# Fitting a helical minibinder to THEM4

How can a small helical protein grip a surface that is part strand, part loop, and both greasy and charged? This site on acyl-coenzyme A thioesterase THEM4 from Bryobacterales sets alanine-rich strands beside loops bearing valine, leucine, glutamate and arginine. A binder must cover the nonpolar groups without stranding the charges.

Target sequence: MSASVGVELAGKQLHARPHSRCFVCGQDNPAGLKIAFRRMEGDGVAAAWTPETPWEGFRGIVHGGLVSTVLDEAMSKAVAASGNEALTAELRVRFRLPVRSKETFAIRGWIVRRNKRLIETEAVLTDLRGIEHSHAWGRFLSLLKAK

Starting binder, 75 residues: DYIKKFFDLVEADEENRKLFEEFHKIQQKRLLKKYGMTFTEKELIAMMIAAGREKELYEAFAKFVEEQKAARAKQ

Predicted starting complex, target first:
């Protein structure tokens, strides 16, 4: 097999802080989702996610709040990958199609614009046929620290 | 639409479906060595979609199919 048939995921895996208990990506949270985000070119991050049944709101459908949590984390990871430490100030999510448990989805988050401490972001969750199920818009505020 | 082309190719016949299973094993070996990760077939497809690499996924698999079928025709 030649290298020409190999695919690349691009970028580095974004590591959680050691002993992280983050609900979305933390490895030390036994109830956590353990979603592994990877840095993409152009200030974005990507992940694959197959939600499990305990996260359902309506039967067979992932709770919208959990989808929102995952999309917020994708945008937060994109901000962190750009070298910014920031917190979510605003989050808006549009739910177009149900996110069903045990189905595999693609997640992408990226920075749209920066203006001083304000960082504007977007994220999408798509199915394996490339159809968008949910879209998020975020506003993050960079943390000011002694420097 | 490269993700549509990809699925059309995988689902064209049983041989192509089996070739995708082989393709996935090759990618899993490579990516495990390079990134320390394992992934299912669906997770590989999802990561390529999330990364905006649908064209690369389709073209790599199409080339793999072409090479495998050419090699088998010479036997």
């Amino acid at each position: 097999m030649s290298a020409s048939v190999g695919v690349e995921l691009a970028g580095k895996q974004l590591h959680a802080r050691p002993h992280s208990r983050c609900f979305v990506c933390g490895q030390d949270n036994p109830a956590g989702l353990k979603i592994a985000f990877r840095r993409m070119e152009g200030d974005g991050v990507a992940a694959a996610w197959t939600p499990e049944t305990p996260w359902e709101g309506f039967r067979g459908i992932v709770h919208g709040g959990l989808v929102s949590t995952v999309l917020d984390e994708a945008m937060s990871k994109a901000v962190a990958a750009s070298g910014n430490e920031a917190l979510t100030a605003e989050l808006r999510v549009r739910f177009r199609l149900p996110v069903r448990s045990k189905e595999t989805f693609a997640i992408r988050g990226w920075i749209v614009r920066r203006n001083k401490r304000l960082i504007e972001t977007e994220a999408v969750l798509t199915d394996l046929r490339g159809i968008e199920h949910s879209h998020a818009w975020g506003r993050f505020l960079s943390l000011l620290k002694a420097k | 639409d490269y993700i549509k082309k990809f699925f059309d190719l995988v689902e064209a016949d049983e041989e192509n479906r089996k070739l995708f299973e082989e393709f996935h094993k090759i990618q899993q070996k490579r990516l495990l060595k390079k990134y320390g990760m394992t992934f299912t077939e669906k997770e590989l497809i999802a990561m390529m979609i999330a990364a905006g690499r649908e064209k690369e996924l389709y073209e790599a698999f199409a080339k793999f199919v072409e090479e495998q079928k050419a090699a088998r025709a010479k036997q």

All structures and outcomes here are model predictions, and experiments might tell a different story. Every mutation is in the binder, and each trial is compared with the working design, the best so far.

## The target's N-terminal loop and neighboring strands

Problem 1. Binder A51 only grazes target M40 and A46, and L57 grazes target V7. Might the A51E, L57F variant be expected to bind more poorly?

Solution. No; it should bind better, and it becomes the working design. E51 forms a salt bridge with target R38, hydrogen-bonds to target A10's backbone and lies against target L9 and M40. F57 settles against target V7. Both plausibly fill underused space, though their contributions cannot be separated.

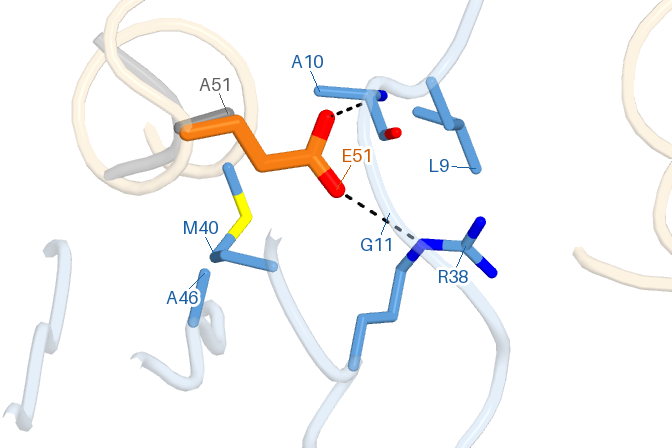
A51E beside target L9, A10, R38 and M40, with the old side chain gray, the new one orange and target residues blue. Only one of the repeated predictions is pictured each time, with dashes for its possible hydrogen bonds; only those that persist from model to model count as bonds in the text.

Problem 2. Binder K34 pairs with target E8, while I49 rests on target A106 and L128. What do K34Y and I49Y do to predicted affinity?

Solution. They lower it sharply. Y34 finds no stable partner, and Y49 shifts to target T126 and G130. The lost charge pair, the displaced nonpolar packing or both could be responsible.

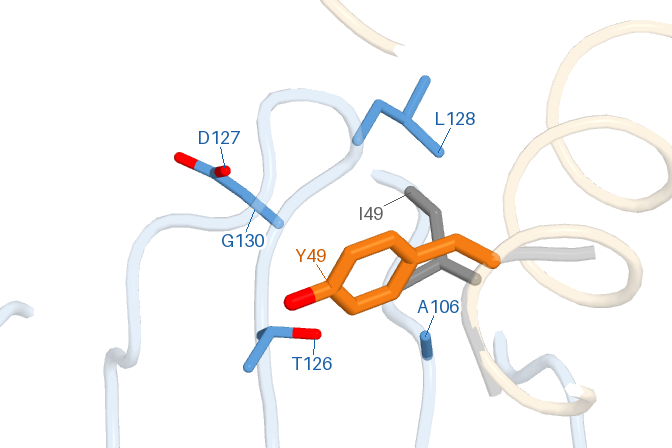
I49Y near target A106, T126, L128 and G130.

Problem 3. Binder M48 touches target V7. Does M48L improve predicted binding, or is it a liability?

Solution. The model finds it a liability. L48 still touches target V7, but binder M47 loses target A48. Perhaps branched leucine fits less easily than flexible methionine and nudges its neighbor.

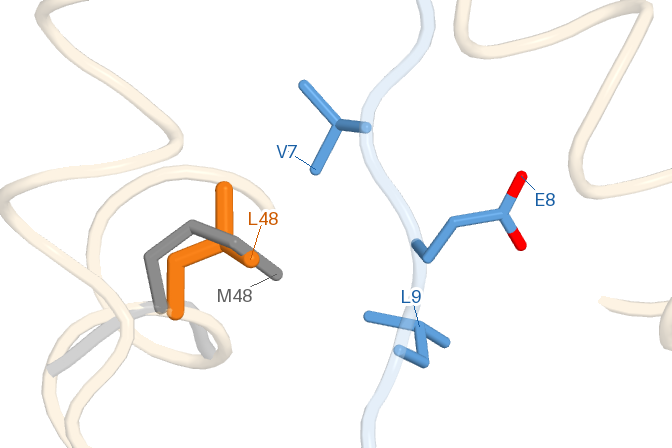
M48L beside target V7, E8 and L9.

## Helix 3 and its surroundings

Problem 4. Binder A46, in helix 3, sits against target A48 and A106; E67, in helix 4, skims target S2, S4 and V5. With A46Y and E67I, is modelled binding tightened or loosened?

Solution. Greatly loosened, by the look of it. No reliable bound arrangement emerges. Tyrosine probably cannot fit where alanine lies against the strands, although E67I may contribute.

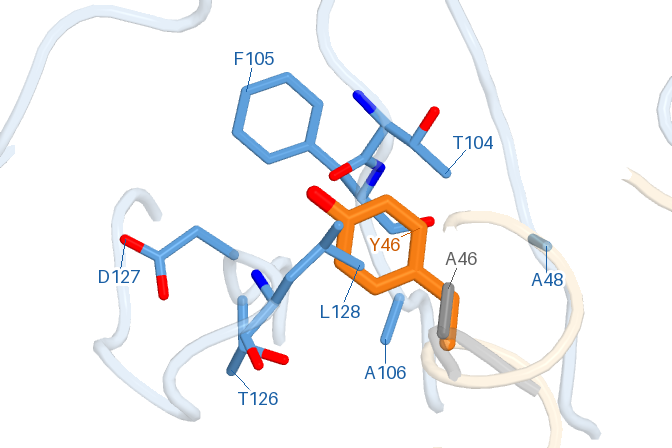
A46Y overlaid on the working design's pose, near target A48, A106 and L128.

Problem 5. Binder E43 and A46 both touch target A48, and the latter also meets target A106. True or false: E43V with A46M would boost predicted affinity.

Solution. False; predicted affinity drops steeply, and the model cannot place the binder with confidence. Crowding at binder position 46 is again plausible, with E43V a second suspect.

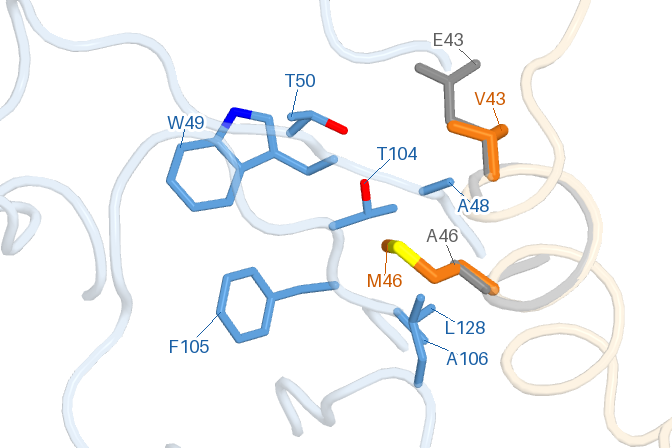
A46M and E43V overlaid on the working design's pose, near target A48, T50, T104 and A106.

Problem 6. Binder I26 has no lasting target contact, while A50 lies on target A46 and A106. Might the I26S, A50I variant be expected to bind more poorly?

Solution. Yes, far poorer binding is expected, with no dependable pose. Isoleucine may hold helix 3 off the strands, and serine could also destabilize helix 2.

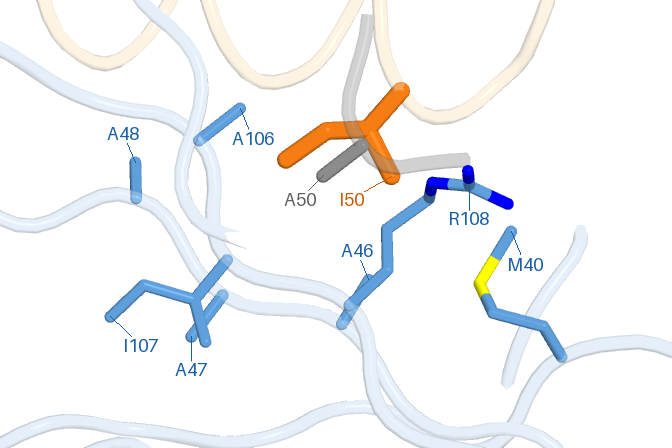
A50I near target M40, A46, A106 and R108.

Problem 7. Binder E43 meets target A48, and I49 meets target A106 and L128. What do E43Y and I49P do to computed affinity?

Solution. They lower it greatly in the model, leaving the docking uncertain. Proline lacks the backbone NH that a mid-helix position needs, so it may distort helix 3. Tyrosine's share is unknown.

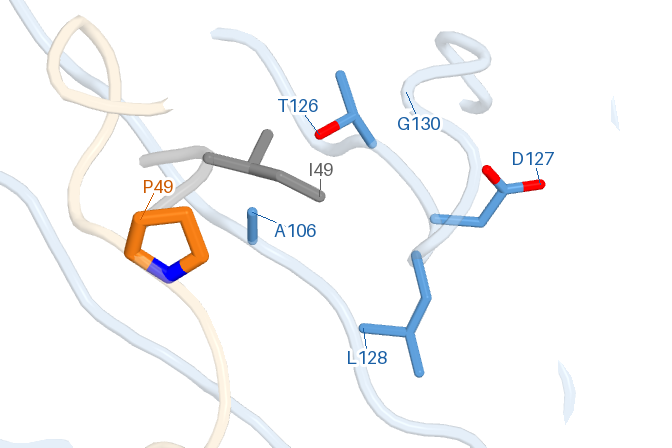
I49P overlaid on the working design's pose, near target A106, T126 and L128.

Problem 8. Binder A46 contacts target A48 and A106, while K63 hydrogen-bonds to target S4. Does A46V with K63M improve predicted binding, or is it a liability?

Solution. It is a predicted liability. V46 additionally reaches target T104, F105 and L128, but binder I49 loses target A106 and L128, and binder M47 loses target R38. M63 trades the hydrogen bond for contact with target V5. Even valine may be bulky enough to displace its neighbors, though the lost bond could also matter.

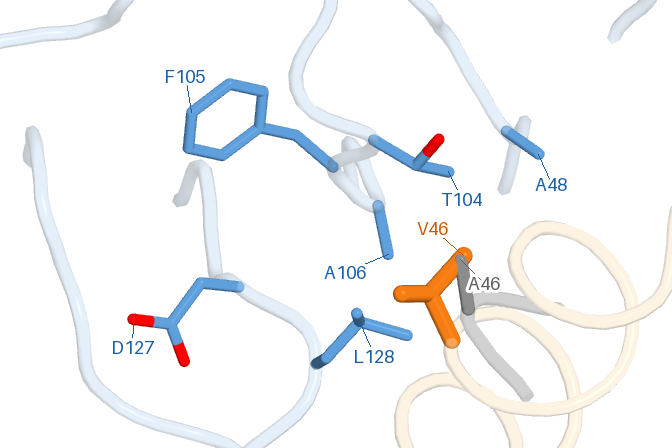
A46V among target A48, T104, F105, A106 and L128.

Problem 9. Binder E43 rests on target A48. With E43P alone, is modelled binding tightened or loosened?

Solution. Loosened, it appears. P43 touches target T104 instead. Glutamate may suit this spot near the start of helix 3 better, but the contacts offer no clear explanation.

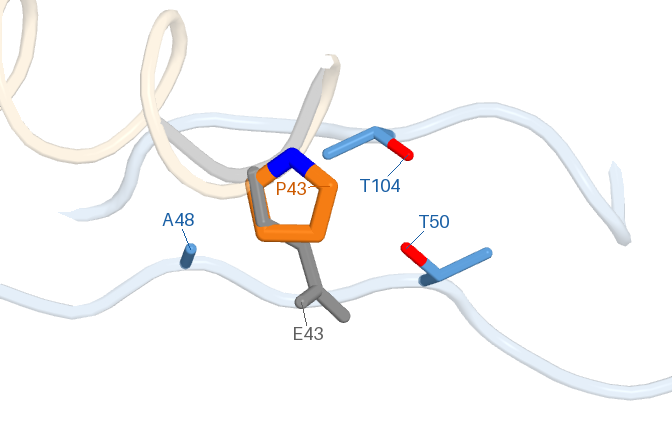
E43P near target A48, T50 and T104.

## Helix 2 along the N-terminal loop

Problem 10. Binder R30 lies on target G6 and forms a salt bridge with target E8. True or false: R30A would boost predicted affinity.

Solution. False; predicted affinity stays about level, and the working design keeps R30. A30 makes no persistent target contact. The bridge may be dispensable because binder K34 also pairs with target E8.

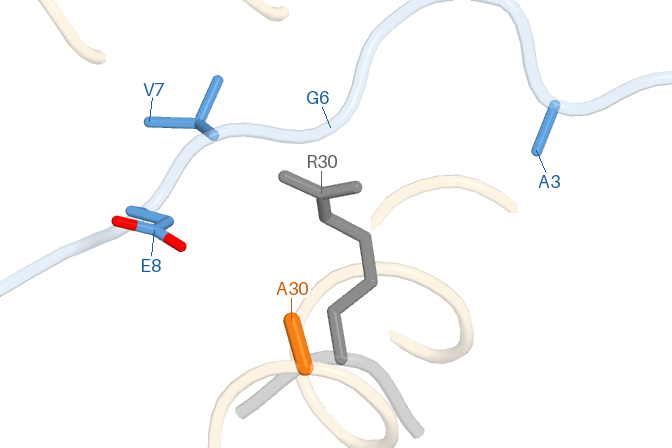
R30A beside target G6, V7 and E8.

Problem 11. Binder F23 covers target V7, and L31 touches target L9. Might the F23R, L31M variant be expected to bind more poorly?

Solution. Yes, much poorer binding is expected. R23 hydrogen-bonds to target V5's backbone, but neither new residue keeps the old nonpolar contact. Binder Q27 also loses its packing on target V7, and binder E11 its bridge to target R129. The new hydrogen bond seems poor compensation.

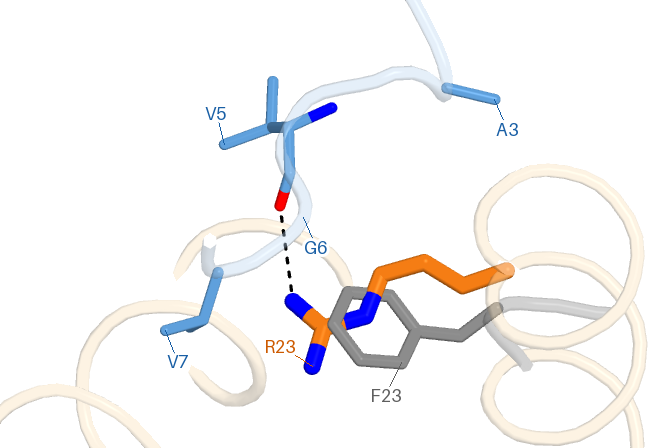
F23R near target V5, G6 and V7.

## The strand face and its flanking loops

Problem 12. Binder I3 touches target R129, while M47 spans target R38, A46, A47 and A48. What do I3L and M47I do to predicted affinity?

Solution. They raise it in the model, and both enter the working design. L3 retains target R129, and I47 keeps methionine's partners except target A48. The contacts do not explain the gain; leucine's greater helix preference or a snugger isoleucine might.

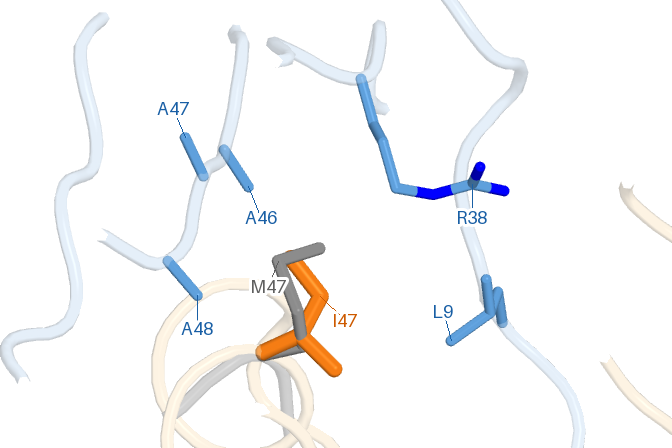
M47I against target R38, A46, A47 and A48.

Problem 13. Binder I26 has no regular target partner, and A46 faces target A48 and A106. Does I26K with A46D improve predicted binding, or is it a liability?

Solution. It is a severe predicted liability, yielding no trustworthy complex. Aspartate would bury a charge in a tight, largely nonpolar spot, a likely cause, though I26K is not tested alone.

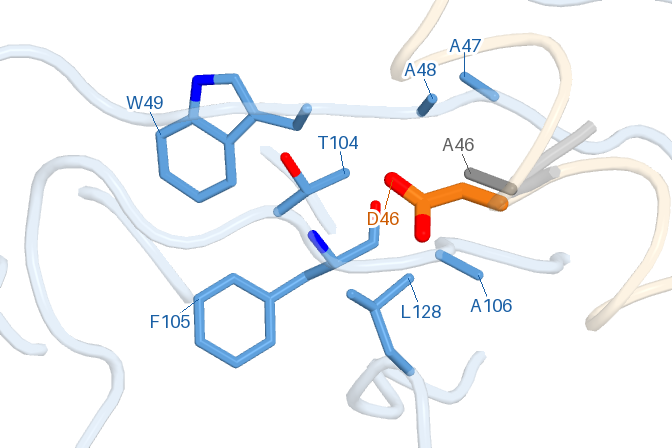
A46D near target A48, T104, A106 and L128.

Problem 14. Binder A50 nestles against target A46 and A106. With A50G, is modelled binding tightened or loosened?

Solution. Loosened considerably, by the look of it. G50 only brushes the strands, binder I47 loses target R38 and A46, and binder M37 loses target R38. Alanine's methyl group probably both fills the gap and steadies the helix. Together with the A50I trial, this suggests a narrow size requirement.

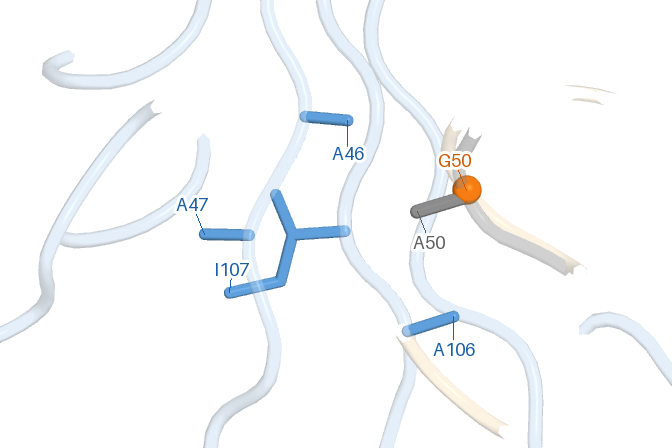
A50G facing target A46, A47, A106 and I107.

Problem 15. Binder L3 leans on target R129. True or false: L3V would boost predicted affinity.

Solution. False; predicted affinity goes down. V3 still touches target R129, so the contacts reveal little. Shorter, beta-branched valine may cover the arginine less well or favor helix 1 less.

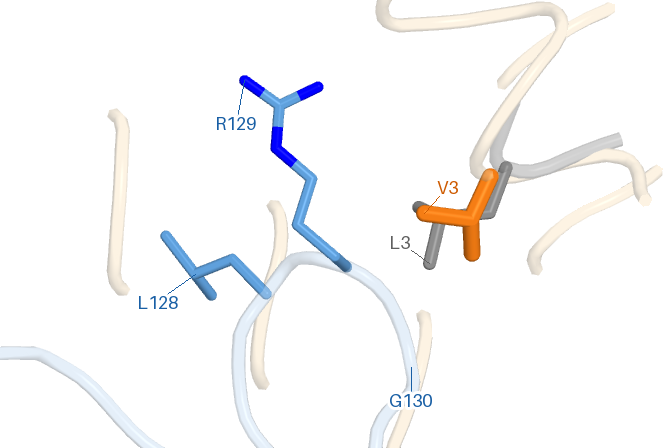
L3V beside target L128, R129 and G130.

## The charged edges of the site

Problem 16. Binder R30 and K34 both form salt bridges with target E8, and R30 also touches target G6. Might the R30Q, K34L variant be expected to bind more poorly?

Solution. Yes, poorer binding is expected. Q30 scarcely reaches the loop, L34 has no stable partner, and binder Y35 loses its hydrogen bond to target E8. Since R30A alone is tolerated, the likely cost is losing K34, or both positive charges at once.

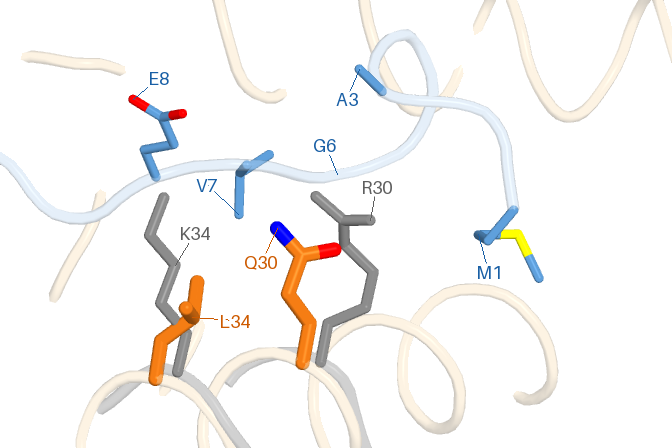
R30Q and K34L near target G6, V7 and E8.

Problem 17. Binder F7 lies against target L128 and R129. What does F7W do to predicted affinity?

Solution. It raises it in the model, and W7 joins the working design. Tryptophan keeps both contacts and adds a hydrogen bond to target L128's backbone. Its indole NH, which phenylalanine lacks, probably supplies a polar anchor without sacrificing aromatic packing.

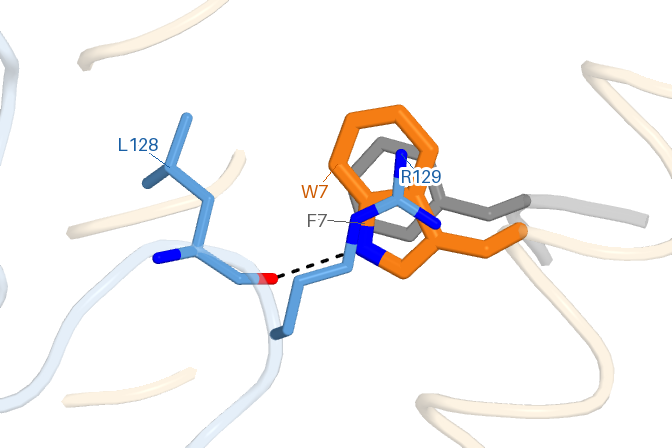
F7W against target L128 and R129.

## What this target wants

The best design carries I3L, F7W, M47I, A51E and L57F. It is predicted to bind far better than the starting binder, with a confidently modelled interface.

Final binder: DYLKKFWDLVEADEENRKLFEEFHKIQQKRLLKKYGMTFTEKELIAIMIAEGREKEFYEAFAKFVEEQKAARAKQ

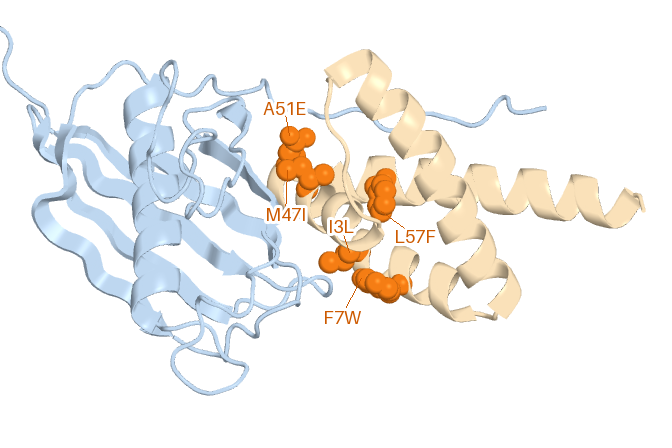
The whole final complex, with the target pale blue, the binder pale orange and side chains that differ from the start as orange spheres.

On the target's strands, the predictions favor a close-fitting helix 3: alanine at binder positions 46 and 50, flanked by isoleucine at 47 and 49, with glutamate at 43. Binder E51 adds a charge partner for target R38 and hydrogen bonds to the nearby loop backbone.

Along the target's N-terminal loop, they favor nonpolar cover for target V7 and L9 from binder F23, L31, M48 and F57, and a positive partner for target E8, with binder K34 apparently more important than R30. At target L128 and R129, they favor binder W7, an aromatic hydrogen-bond donor, alongside L3 and the salt bridge from E11.

The predictions argue against bulk or charge at binder position 46, a larger or smaller residue at 50, proline in helix 3, and leaving target E8 without a salt bridge. Several of these preferences rest on paired mutations, so the evidence from the single mutations F7W, A50G, M48L, E43P and L3V is the most direct.